# Designing a Nanobody for a Mixed Greasy and Polar Surface

The target was a phosphoesterase from Bacillota, and the binder a nanobody. The site posed a chemical problem of two halves. One half was greasy, with methionine, isoleucine and phenylalanine side chains presented by strands and a helix. The other was polar, with asparagine, tyrosine and charged residues along the same helix and a neighboring loop. A binder had to cover the first without stranding polar groups there, and satisfy the second without paying for charges it could not use.

Every structure here was modelled, and every verdict on binding was computed, not measured in a laboratory.

Target sequence: MKIGVISDTHGYIDGCLEKLKQIDNLNIIIHLGDYVKDAIKIENELGKKVIYVKGNCDFSENNVEEDKLIEIEGKKIFITHGHLYNVKSDMNRVFYRGKELDADMILFGHSHASMKIESENILILNPGSPTIPRGGSKKSIGIIEIVNGEIKSEIINID

Starting nanobody sequence: QVQLQESGGGLVQAGGSLRLSCAASRSKDKKMMFNWYRQPPGMQRELVATIFPGDFTYYADSVKGRFTISRDRARNTVYLQMNSLKPEDTGVYYCNAYTQDLDGYTSSRYWGQGTQVTVSS

Computed backbone of the complex, before any changes:
């Protein structure tokens, strides 16, 4: 199972679309918000399922959840834009929310700064922004692969 | 209920090292998470490093490879080893502890008073 993770596209999807098309065997895409309308465009363009949550700039998207707990290949994935958890300052609240939900993965955005932590019991990943990165990050997306119950992840620069 | 006391700050030449300590008054909770923040002169406080309950770590890009966060659970103390110090590392360094109650309904955040680090060129 190969999962594309994107966030904070802010109306510009051409770069991440190009990169996503180059990824062999991409099964599902997760969009972490800002903007939900970009996730819908990506779904239409690629014909692949896109799971999405709304970000702080998506408040008119009244039918879209802010957080989701989903399950793929027996792994619980907590997804959030992160703005409700103050992720620009630290990971305290988002980490404990994921633990409360028994998540195997915590995916968040909002900061436009990519990062990943792979530990034995949890993956924590921010894909950054493919459009307007901040904090010295490059334009990026995330990739997660689940093979025989093992989780692998990668941040891919798209410049 | 948790009191944090930082120590180990001071004046150091660029290229030098310091080790900050954060002594916790009581911390037998395996769920306790610790952060180091710094506030450079005239700037907002920023996250430097995190040690999670499982003892895995996170570092800001500006300090990765130079700083190491660690924990001595027997002494209830968290450390920040700072190597290859630069003038831009100057600031007040704050220890922070974060925990969630055993039932998961409430969380608590604790701050130390800070320790000054000054790196001269």
């Amino acid at each position: 199972m190969k999962i594309g993770v994107i966030s904070d596209t802010h109306g510009y999807i051409d770069g991440c679309l190009e990169k996503l098309k180059q990824i062999d065997n991409l099964n599902i895409i997760i969009h972490l918000g800002d903007y939900v309308k970009d996730a819908i465009k990506i779904e239409n363009e690629l014909g692949k399922k896109v799971i999405y949550v709304k970000g702080n700039c998506d408040f008119s998207e009244n039918n879209v959840e802010e957080d989701k707990l989903i399950e793929i290949e027996g792994k619980k994935i907590f997804i959030t834009h992160g703005h409700l958890y103050n992720v620009k300052s630290d990971m305290n609240r988002v980490f404990y929310r994921g633990k409360e939900l028994d998540a195997d993965m915590i995916l968040f955005g909002h900061s436009h700064a990519s990062m990943k932590i792979e530990s034995e019991n949890i993956l924590i990943l921010n894909p950054g922004s493919p459009t307007i990165p901040r904090g010295g990050s490059k334009k990026s997306i995330g990739i997660i692969e689940i093979v025989n119950g093992e989780i692998k992840s990668e941040i891919i620069n798209i410049d | 209920q948790v009191q944090l006391q930082e120590s180990g700050g001071g004046l150091v030449q660029a290229g030098g090292s310091l080790r900050l300590s954060c002594a916790a008054s009581r911390s037998k909770d395996k769920k306790m998470m610790f952060n180091w923040y710094r506030q450079p002169p005239g700037m907002q406080r920023e996250l430097v490093a995190t040690i999670f309950p499982g003892d895995f770590t996170y570092y800001a890009d500006s300090v990765k490879g130079r700083f190491t966060i660690s924990r001595d659970r027997a002494r209830n103390t968290v450390y920040l080893q700072m190597n290859s110090l630069k003038p831009e590392d100057t600031g007040v360094y704050y220890c922070n502890a974060y925990t969630q109650d055993l039932d998961g309904y409430t969380s608590s955040r604790y701050w130390g008073q800070g320790t000054q680090v000054t790196v001269s060129s």

Residues are numbered sequentially along each chain, not by an antibody scheme.

In the starting model, the binder's CDR2 covered the greasy half. Its Phe52, Phe56 and Tyr58 lay over target residues Met91, Phe95, Met115, Ile117, Ile122 and Ile124, while Pro53 touched Phe95. CDR1 and CDR3 faced the target helix around Asn92 and Tyr96. At the edge, the binder's Tyr37, Leu47 and Arg109 met the target's Asp90.

## 1. P53S, T57D, G104A

The first mutant combined two CDR2 edits, P53S and T57D, with G104A in CDR3. Its predicted affinity was far lower, so the starting design remained the current lead. Pro53 had rested against the target's Phe95, Thr57 had grazed Ile117, and Gly104 had grazed Glu100. The mutant gave no trustworthy placement, so its new contacts could not be read. One plausible contributor was the negative charge of Asp57 beside greasy Ile117, but the edits were not separated.

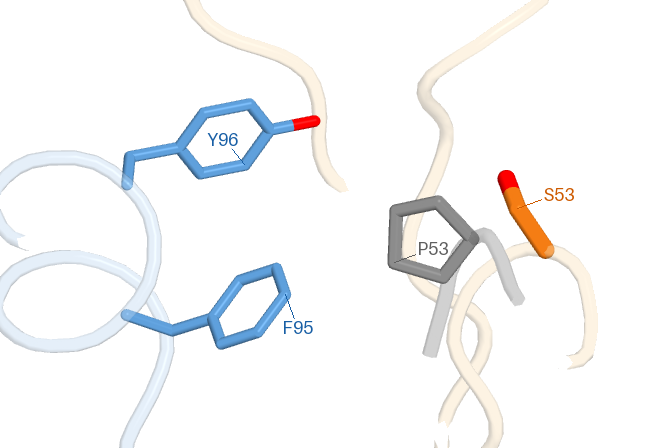
Close-up of P53S, with the old side chain in gray, the new one in orange and the target's Phe95 and Tyr96 in blue. Only one of the repeated predictions is pictured each time, with dashes for its possible hydrogen bonds; the text counts only contacts that most of the models share.

## 2. P53A, Y98V, Q100S

This mutant carried P53A in CDR2 and Y98V and Q100S in CDR3. The combination was predicted to be very harmful, and the current lead stayed. Tyr98 had covered the target's Asn92, Arg93 and Tyr96, and Gln100 had also touched Tyr96. All three replacements were smaller, which probably left the helix less well covered. That is only an inference, since the modelled complex was too uncertain to show contacts.

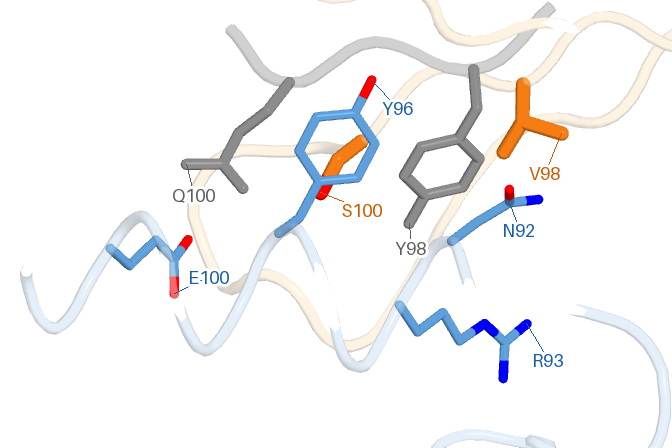
Close-up of Y98V and Q100S near the target's Asn92, Arg93, Tyr96 and Glu100.

## 3. F56Y, T57F, Y98I

Here F56Y and T57F changed neighboring CDR2 positions, and Y98I changed CDR3. The mutant was expected to be a much weaker binder and was not carried forward. Phe56 had sat among the target's Phe95, Ile117, Ser119 and Ile122. Tyrosine would bring a polar hydroxyl to that largely greasy patch, a possible cost. Y98I also removed an aromatic ring facing the helix. With no reliable pose, the blame could not be divided.

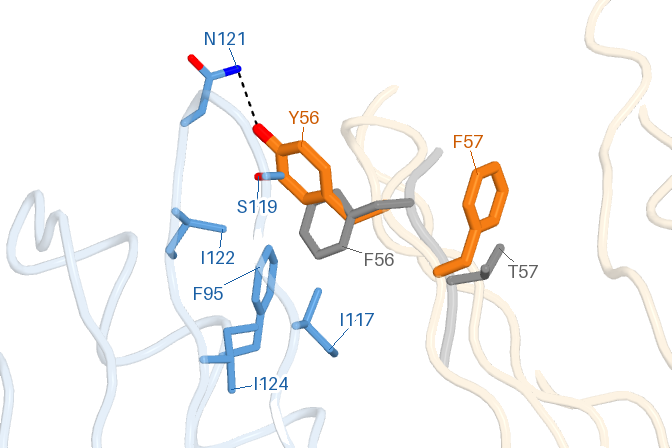
Close-up of F56Y and T57F near the target's Phe95, Ser119, Asn121 and Ile117, Ile122 and Ile124.

## 4. Y58L, N96I, Y98F

The edits were Y58L in CDR2 and N96I and Y98F in CDR3. Predicted binding was greatly reduced, leaving the current lead in place. Leu58 still touched the target's Met115 and Ile117 but lost Met91. Ile96 lost the hydrogen bond that Asn96 had made to Asn92, as expected for a side chain with no polar group. Phe98 kept Asn92 and Tyr96 but not Arg93.

Elsewhere, Phe52 lost Ile124 and Phe56 lost Ile122, while the side chain of Tyr37 gained a hydrogen bond to the backbone of Ser89. The model did not say which edit mattered most.

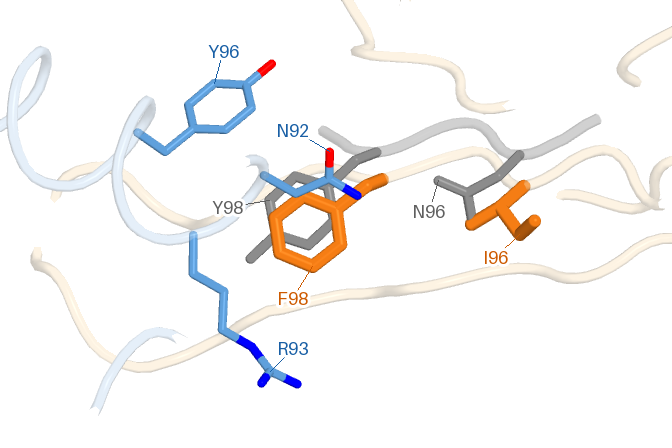
Close-up of Y98F and N96I near the target's Asn92, Arg93 and Tyr96.

## 5. Y58Q

A single CDR2 edit, Y58Q, made up this mutant. It was predicted to weaken binding, plainly though not drastically, and the current lead was kept. Tyr58 had spanned the target's Met91, Met115 and Ile117; Gln58 retained only the last two. Nearby, Phe52 lost its contact with Ile124. A polar, non-aromatic side chain was probably a poorer match for this greasy patch, and here the effect belonged to one edit.

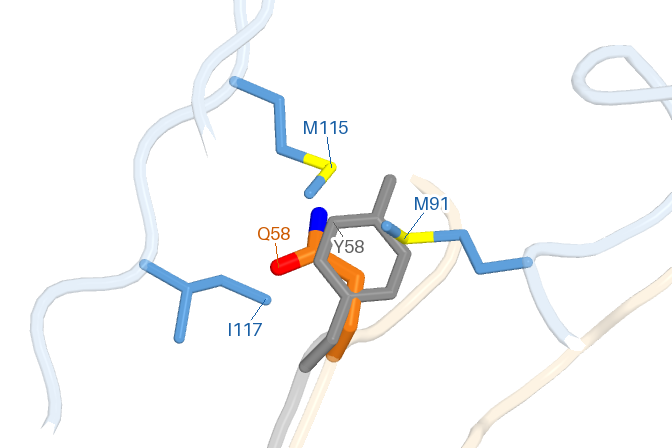
Close-up of Y58Q near the target's Met91, Met115 and Ile117.

## 6. K31D, Q100Y, D103A

This mutant joined K31D in CDR1 to Q100Y and D103A in CDR3. Predicted affinity was higher, so all three edits were carried forward in a new current lead. Lys31 had made a hydrogen bond to the target's Tyr96 through its backbone; Asp31 only grazed that residue. Tyr100 kept the contact with Tyr96 and added both packing and a hydrogen bond to Glu100. Leu102 and Tyr105 now touched Glu100 as well.

Residue 103 had no steady contact before or after. Removing its negative charge from a loop close to the target's Glu100 may have helped, but the gain belonged to the set.

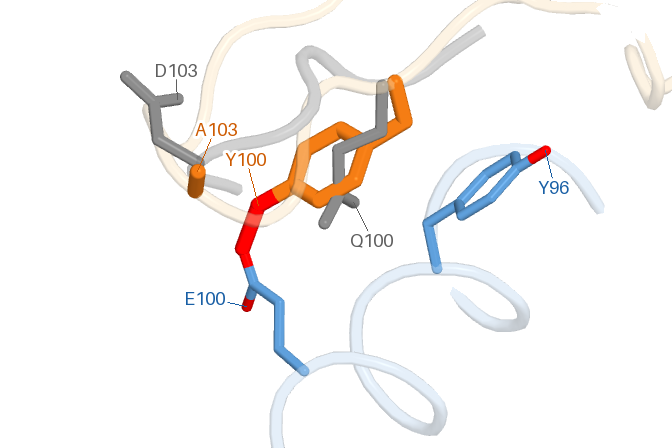
Close-up of Q100Y and D103A near the target's Tyr96 and Glu100.

## 7. R109S

The only edit was R109S, near the end of CDR3. The mutant was expected to be a stronger binder, and R109S joined the current lead. This ran against a simple contact count: Arg109 had formed a salt bridge with the target's Asp90, whereas Ser109 made no steady contact. Tyr105 also lost its touch on Glu100. The listed contacts did not explain the improvement; they showed only that this salt bridge was not needed in the model.

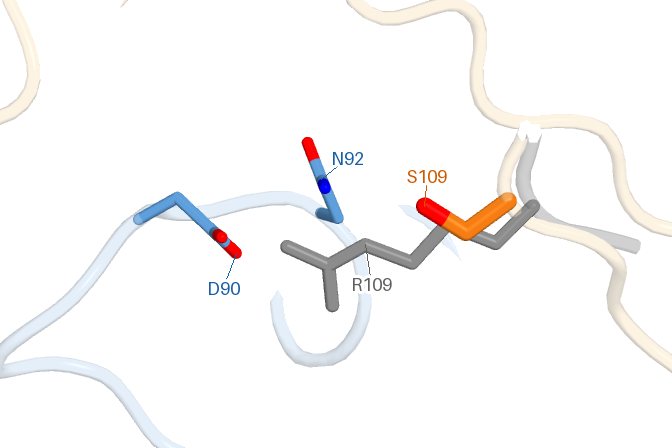
Close-up of R109S near the target's Asp90 and Asn92.

## 8. D31S, N96D, Y98H

Now D31S altered CDR1, while N96D and Y98H altered CDR3. The set was predicted to be severely harmful and was dropped. Ser31 formed a backbone hydrogen bond to the target's Tyr96, which Asp31 had only grazed. Asp96 brushed Asn92 much as Asn96 had, and His98 still covered Asn92 and Tyr96. The contacts therefore looked preserved or better. The new negative charge at 96 was one possible cost, though nothing isolated it.

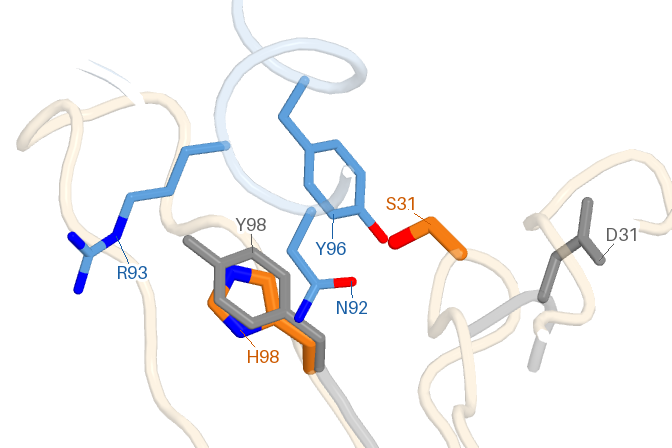
Close-up of Y98H and D31S near the target's Asn92, Arg93 and Tyr96.

## 9. M33F, Y98F, Y100F

Three phenylalanines entered together: M33F in CDR1, and Y98F and Y100F in CDR3. Predicted binding fell sharply, and the current lead did not change. Phe33 kept Met33's contacts with the target's Asn92 and Tyr96 and added Phe95. Phe98 also kept its contacts. Phe100 still touched Tyr96 but lost Glu100, including the hydrogen bond that needed tyrosine's hydroxyl. Whether that loss, the bulkier ring at 33 or the combination was responsible remained open.

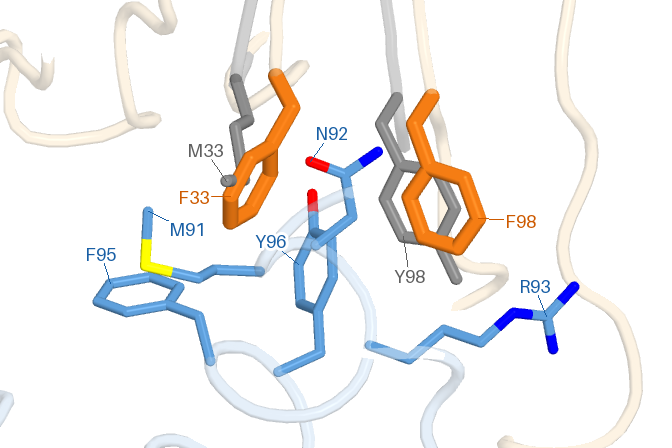
Close-up of M33F and Y98F near the target's Met91, Asn92, Arg93, Phe95 and Tyr96.

## 10. Y58F, Y98H, L102M

This mutant paired Y58F in CDR2 with Y98H and L102M in CDR3. It was expected to bind far more weakly, so none of its edits was kept. Phe58 touched the same target residues as Tyr58: Met91, Met115 and Ile117. His98 held Asn92 and Tyr96 and gained a backbone hydrogen bond to Tyr96. Met102 lost Leu102's contact with Glu100, although Tyr105 picked one up. These modest changes did not account for so large a predicted drop.

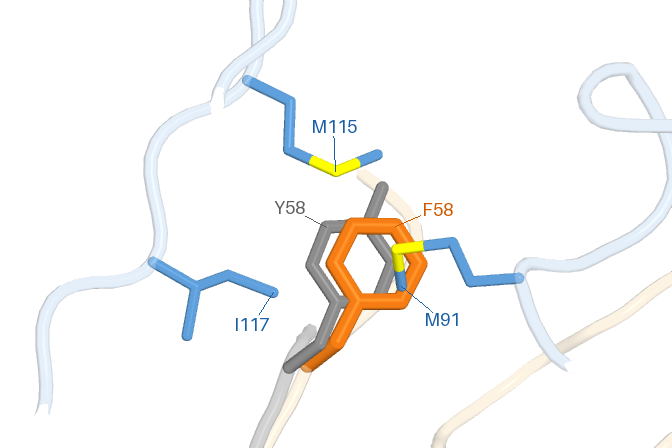
Close-up of Y58F near the target's Met91, Met115 and Ile117.

## 11. F52N, Y98N, L102N

Asparagine was placed at three positions: F52N in CDR2, and Y98N and L102N in CDR3. The predicted loss was large, and the current lead stood. Phe52 had lain across the target's Met91, Phe95, Ile117 and Ile124. Tyr98 had covered Asn92 and Tyr96, and Leu102 had touched Glu100. Small, polar asparagine was probably a poor substitute for Phe52 on that greasy surface. The mutant's own placement was too uncertain to test the idea.

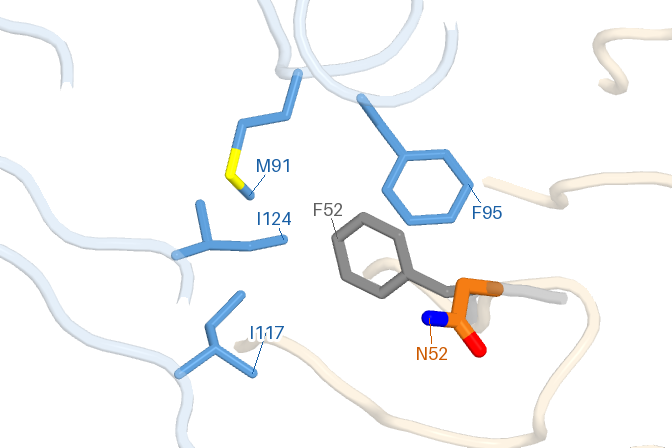
Close-up of F52N, laid onto the earlier design's pose, near the target's Met91, Phe95, Ile117 and Ile124.

## 12. Y100Q

The lone edit, Y100Q, restored the starting residue at this CDR3 position. Predicted affinity was essentially unchanged, and the current lead kept Tyr100. Gln100 still touched the target's Tyr96 but lost both the packing and the hydrogen bond to Glu100. Those extra contacts therefore appeared to add little in this context. This also cautioned against crediting Q100Y for the earlier gain made alongside K31D and D103A.

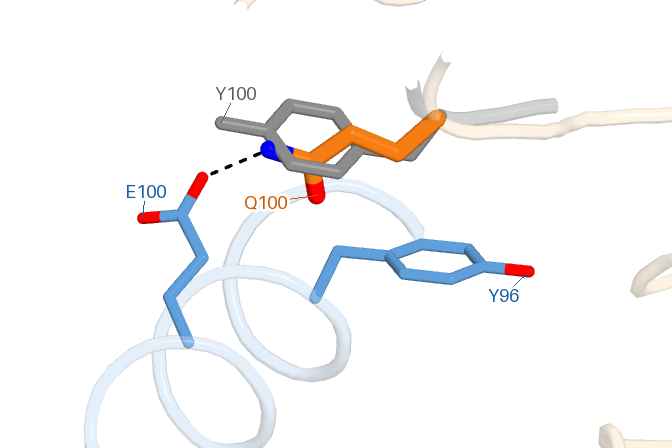
Close-up of Y100Q near the target's Tyr96 and Glu100.

## 13. Y98F

Y98F was tested alone in CDR3. It was predicted to be harmless, but offered no gain, so Tyr98 stayed in the current lead. Phe98 covered the target's Asn92 and Tyr96 as before and also reached Arg93, while Tyr105 gained contact with Glu100. The aromatic ring was retained, and the hydroxyl seemed dispensable. Y98F was thus an unlikely sole cause of the losses in the earlier mutants that contained it.

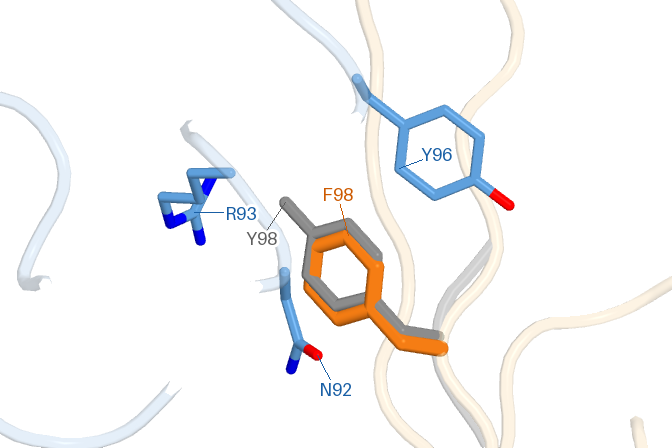
Close-up of Y98F near the target's Asn92, Arg93 and Tyr96.

## 14. M33S, F52V, N96Q

The edits spanned all three loops: M33S in CDR1, F52V in CDR2 and N96Q in CDR3. Together they were predicted to weaken binding greatly, and the current lead remained. Met33 had covered the target's Asn92 and Tyr96, Phe52 had spanned the greasy patch, and Asn96 had grazed Asn92. Serine and valine were smaller than the residues they replaced and probably covered less surface. No dependable pose was available to confirm this.

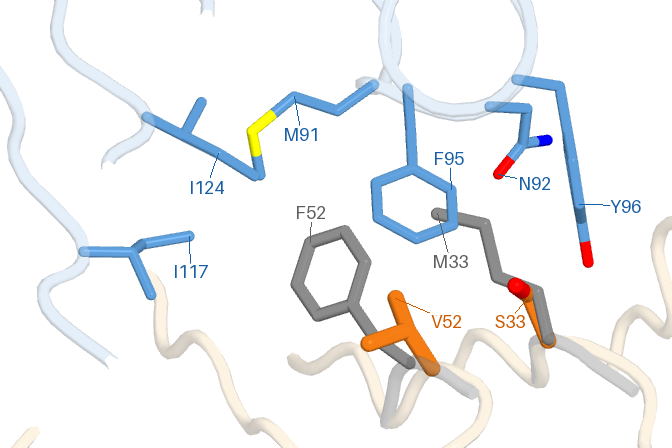
Close-up of F52V and M33S, laid onto the earlier design's pose, near the target's Met91, Asn92, Phe95, Tyr96, Ile117 and Ile124.

## 15. P53M

P53M was a single CDR2 edit. It was predicted to be strongly harmful, and Pro53 was retained. Met53 touched the same target residues as Pro53, Phe95 and Tyr96, and Asp31 even gained a backbone hydrogen bond to Tyr96. The contacts did not explain the result. Still, because the edit stood alone, the predicted penalty could be assigned to it.

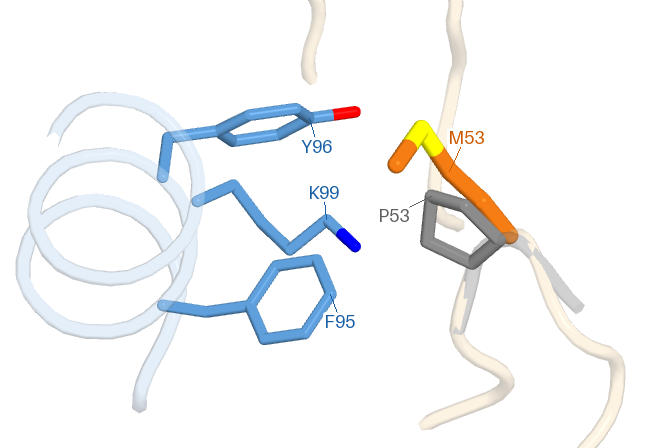
Close-up of P53M near the target's Phe95, Tyr96 and Lys99.

## 16. T57D, Y100F, L102Q

This mutant combined T57D in CDR2 with Y100F and L102Q in CDR3. Its predicted affinity was much lower, and the current lead was unchanged. Asp57 grazed the target's Ile117 just as Thr57 had, but brought a negative charge to a greasy neighbor, a plausible cost. Phe100 kept Tyr96 and lost Glu100; Gln102 only grazed Glu100, where Leu102 had packed. The three effects could not be separated.

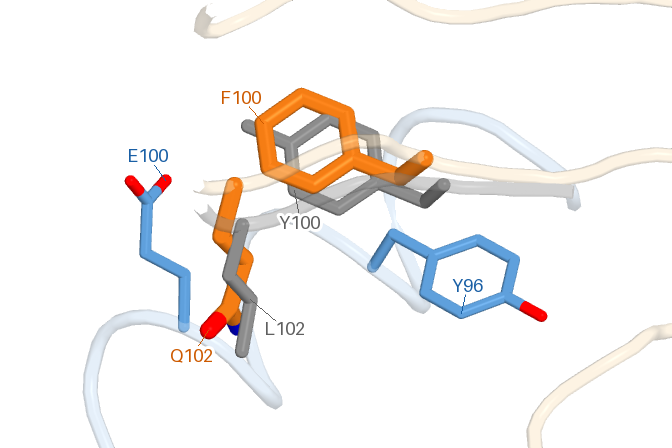
Close-up of Y100F and L102Q near the target's Tyr96 and Glu100.

## 17. Y105G

The edit was Y105G, in CDR3. Predicted binding was improved, and Gly105 entered the current lead. Tyr105 had made no steady contact with the target, while Gly105 lightly touched Glu100. So slight a change hardly explained the gain, although it suggested that a large aromatic side chain was not needed here.

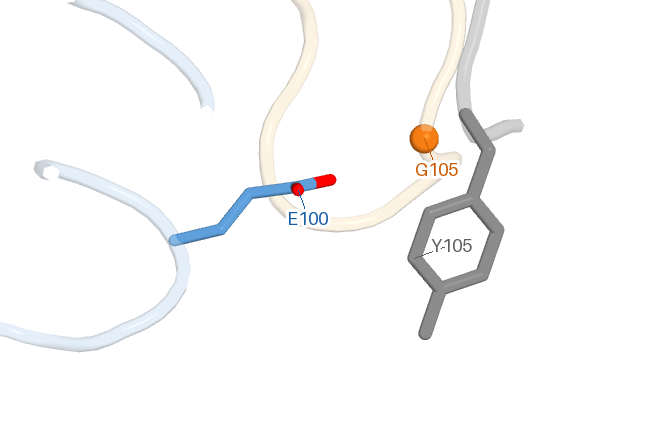
Close-up of Y105G near the target's Glu100.

## The final design

The last lead was the best overall, carrying K31D, Q100Y, D103A, Y105G and R109S. It was predicted to bind far more strongly than the starting design, through a confidently modelled interface.

Final nanobody sequence: QVQLQESGGGLVQAGGSLRLSCAASRSKDKDMMFNWYRQPPGMQRELVATIFPGDFTYYADSVKGRFTISRDRARNTVYLQMNSLKPEDTGVYYCNAYTYDLAGGTSSSYWGQGTQVTVSS

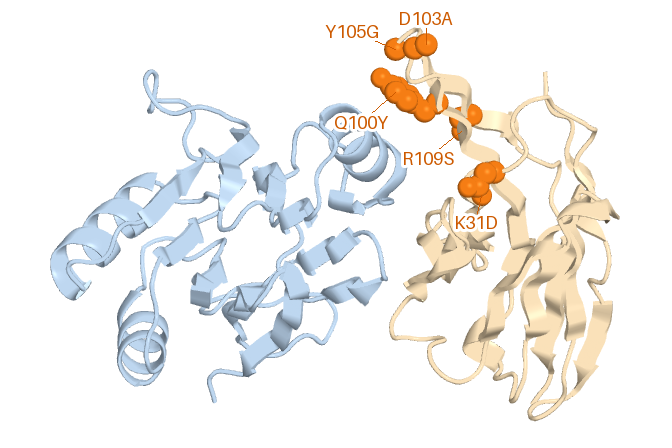
The whole final complex, with the target in pale blue, the binder in pale orange and the side chains that differ from the start as orange spheres.

## What this target wants from a binder

The predictions favored a greasy, largely aromatic CDR2 over the target's Met91, Phe95, Met115, Ile117, Ile122 and Ile124. Tyr58 had direct support, since glutamine alone was worse there. Pro53 had the strongest, since methionine alone was far worse. Keeping Phe52 and Phe56 was the cautious choice, though their replacements were tested only in groups. Asp57 appeared in two failed groups and was best avoided.

Against the helix, position 98 favored an aromatic ring: tyrosine and phenylalanine scored alike, while valine, isoleucine, asparagine and histidine appeared only in failed combinations. Position 100 accepted tyrosine or glutamine. Met33, Asn96 and Leu102 were best left alone, with the same doubt about grouped edits. Asn35, bonded to Asn92, and Tyr37 and Leu47, at Asp90, were never varied, so their importance was inferred from contacts only.

Around this core, the predictions favored serine at 109 and glycine at 105, each supported alone, and Asp31 with Ala103 as part of a set. The broader lesson was to protect the greasy core, avoid placing charge beside it, and not assume that every added contact or salt bridge would improve predicted binding.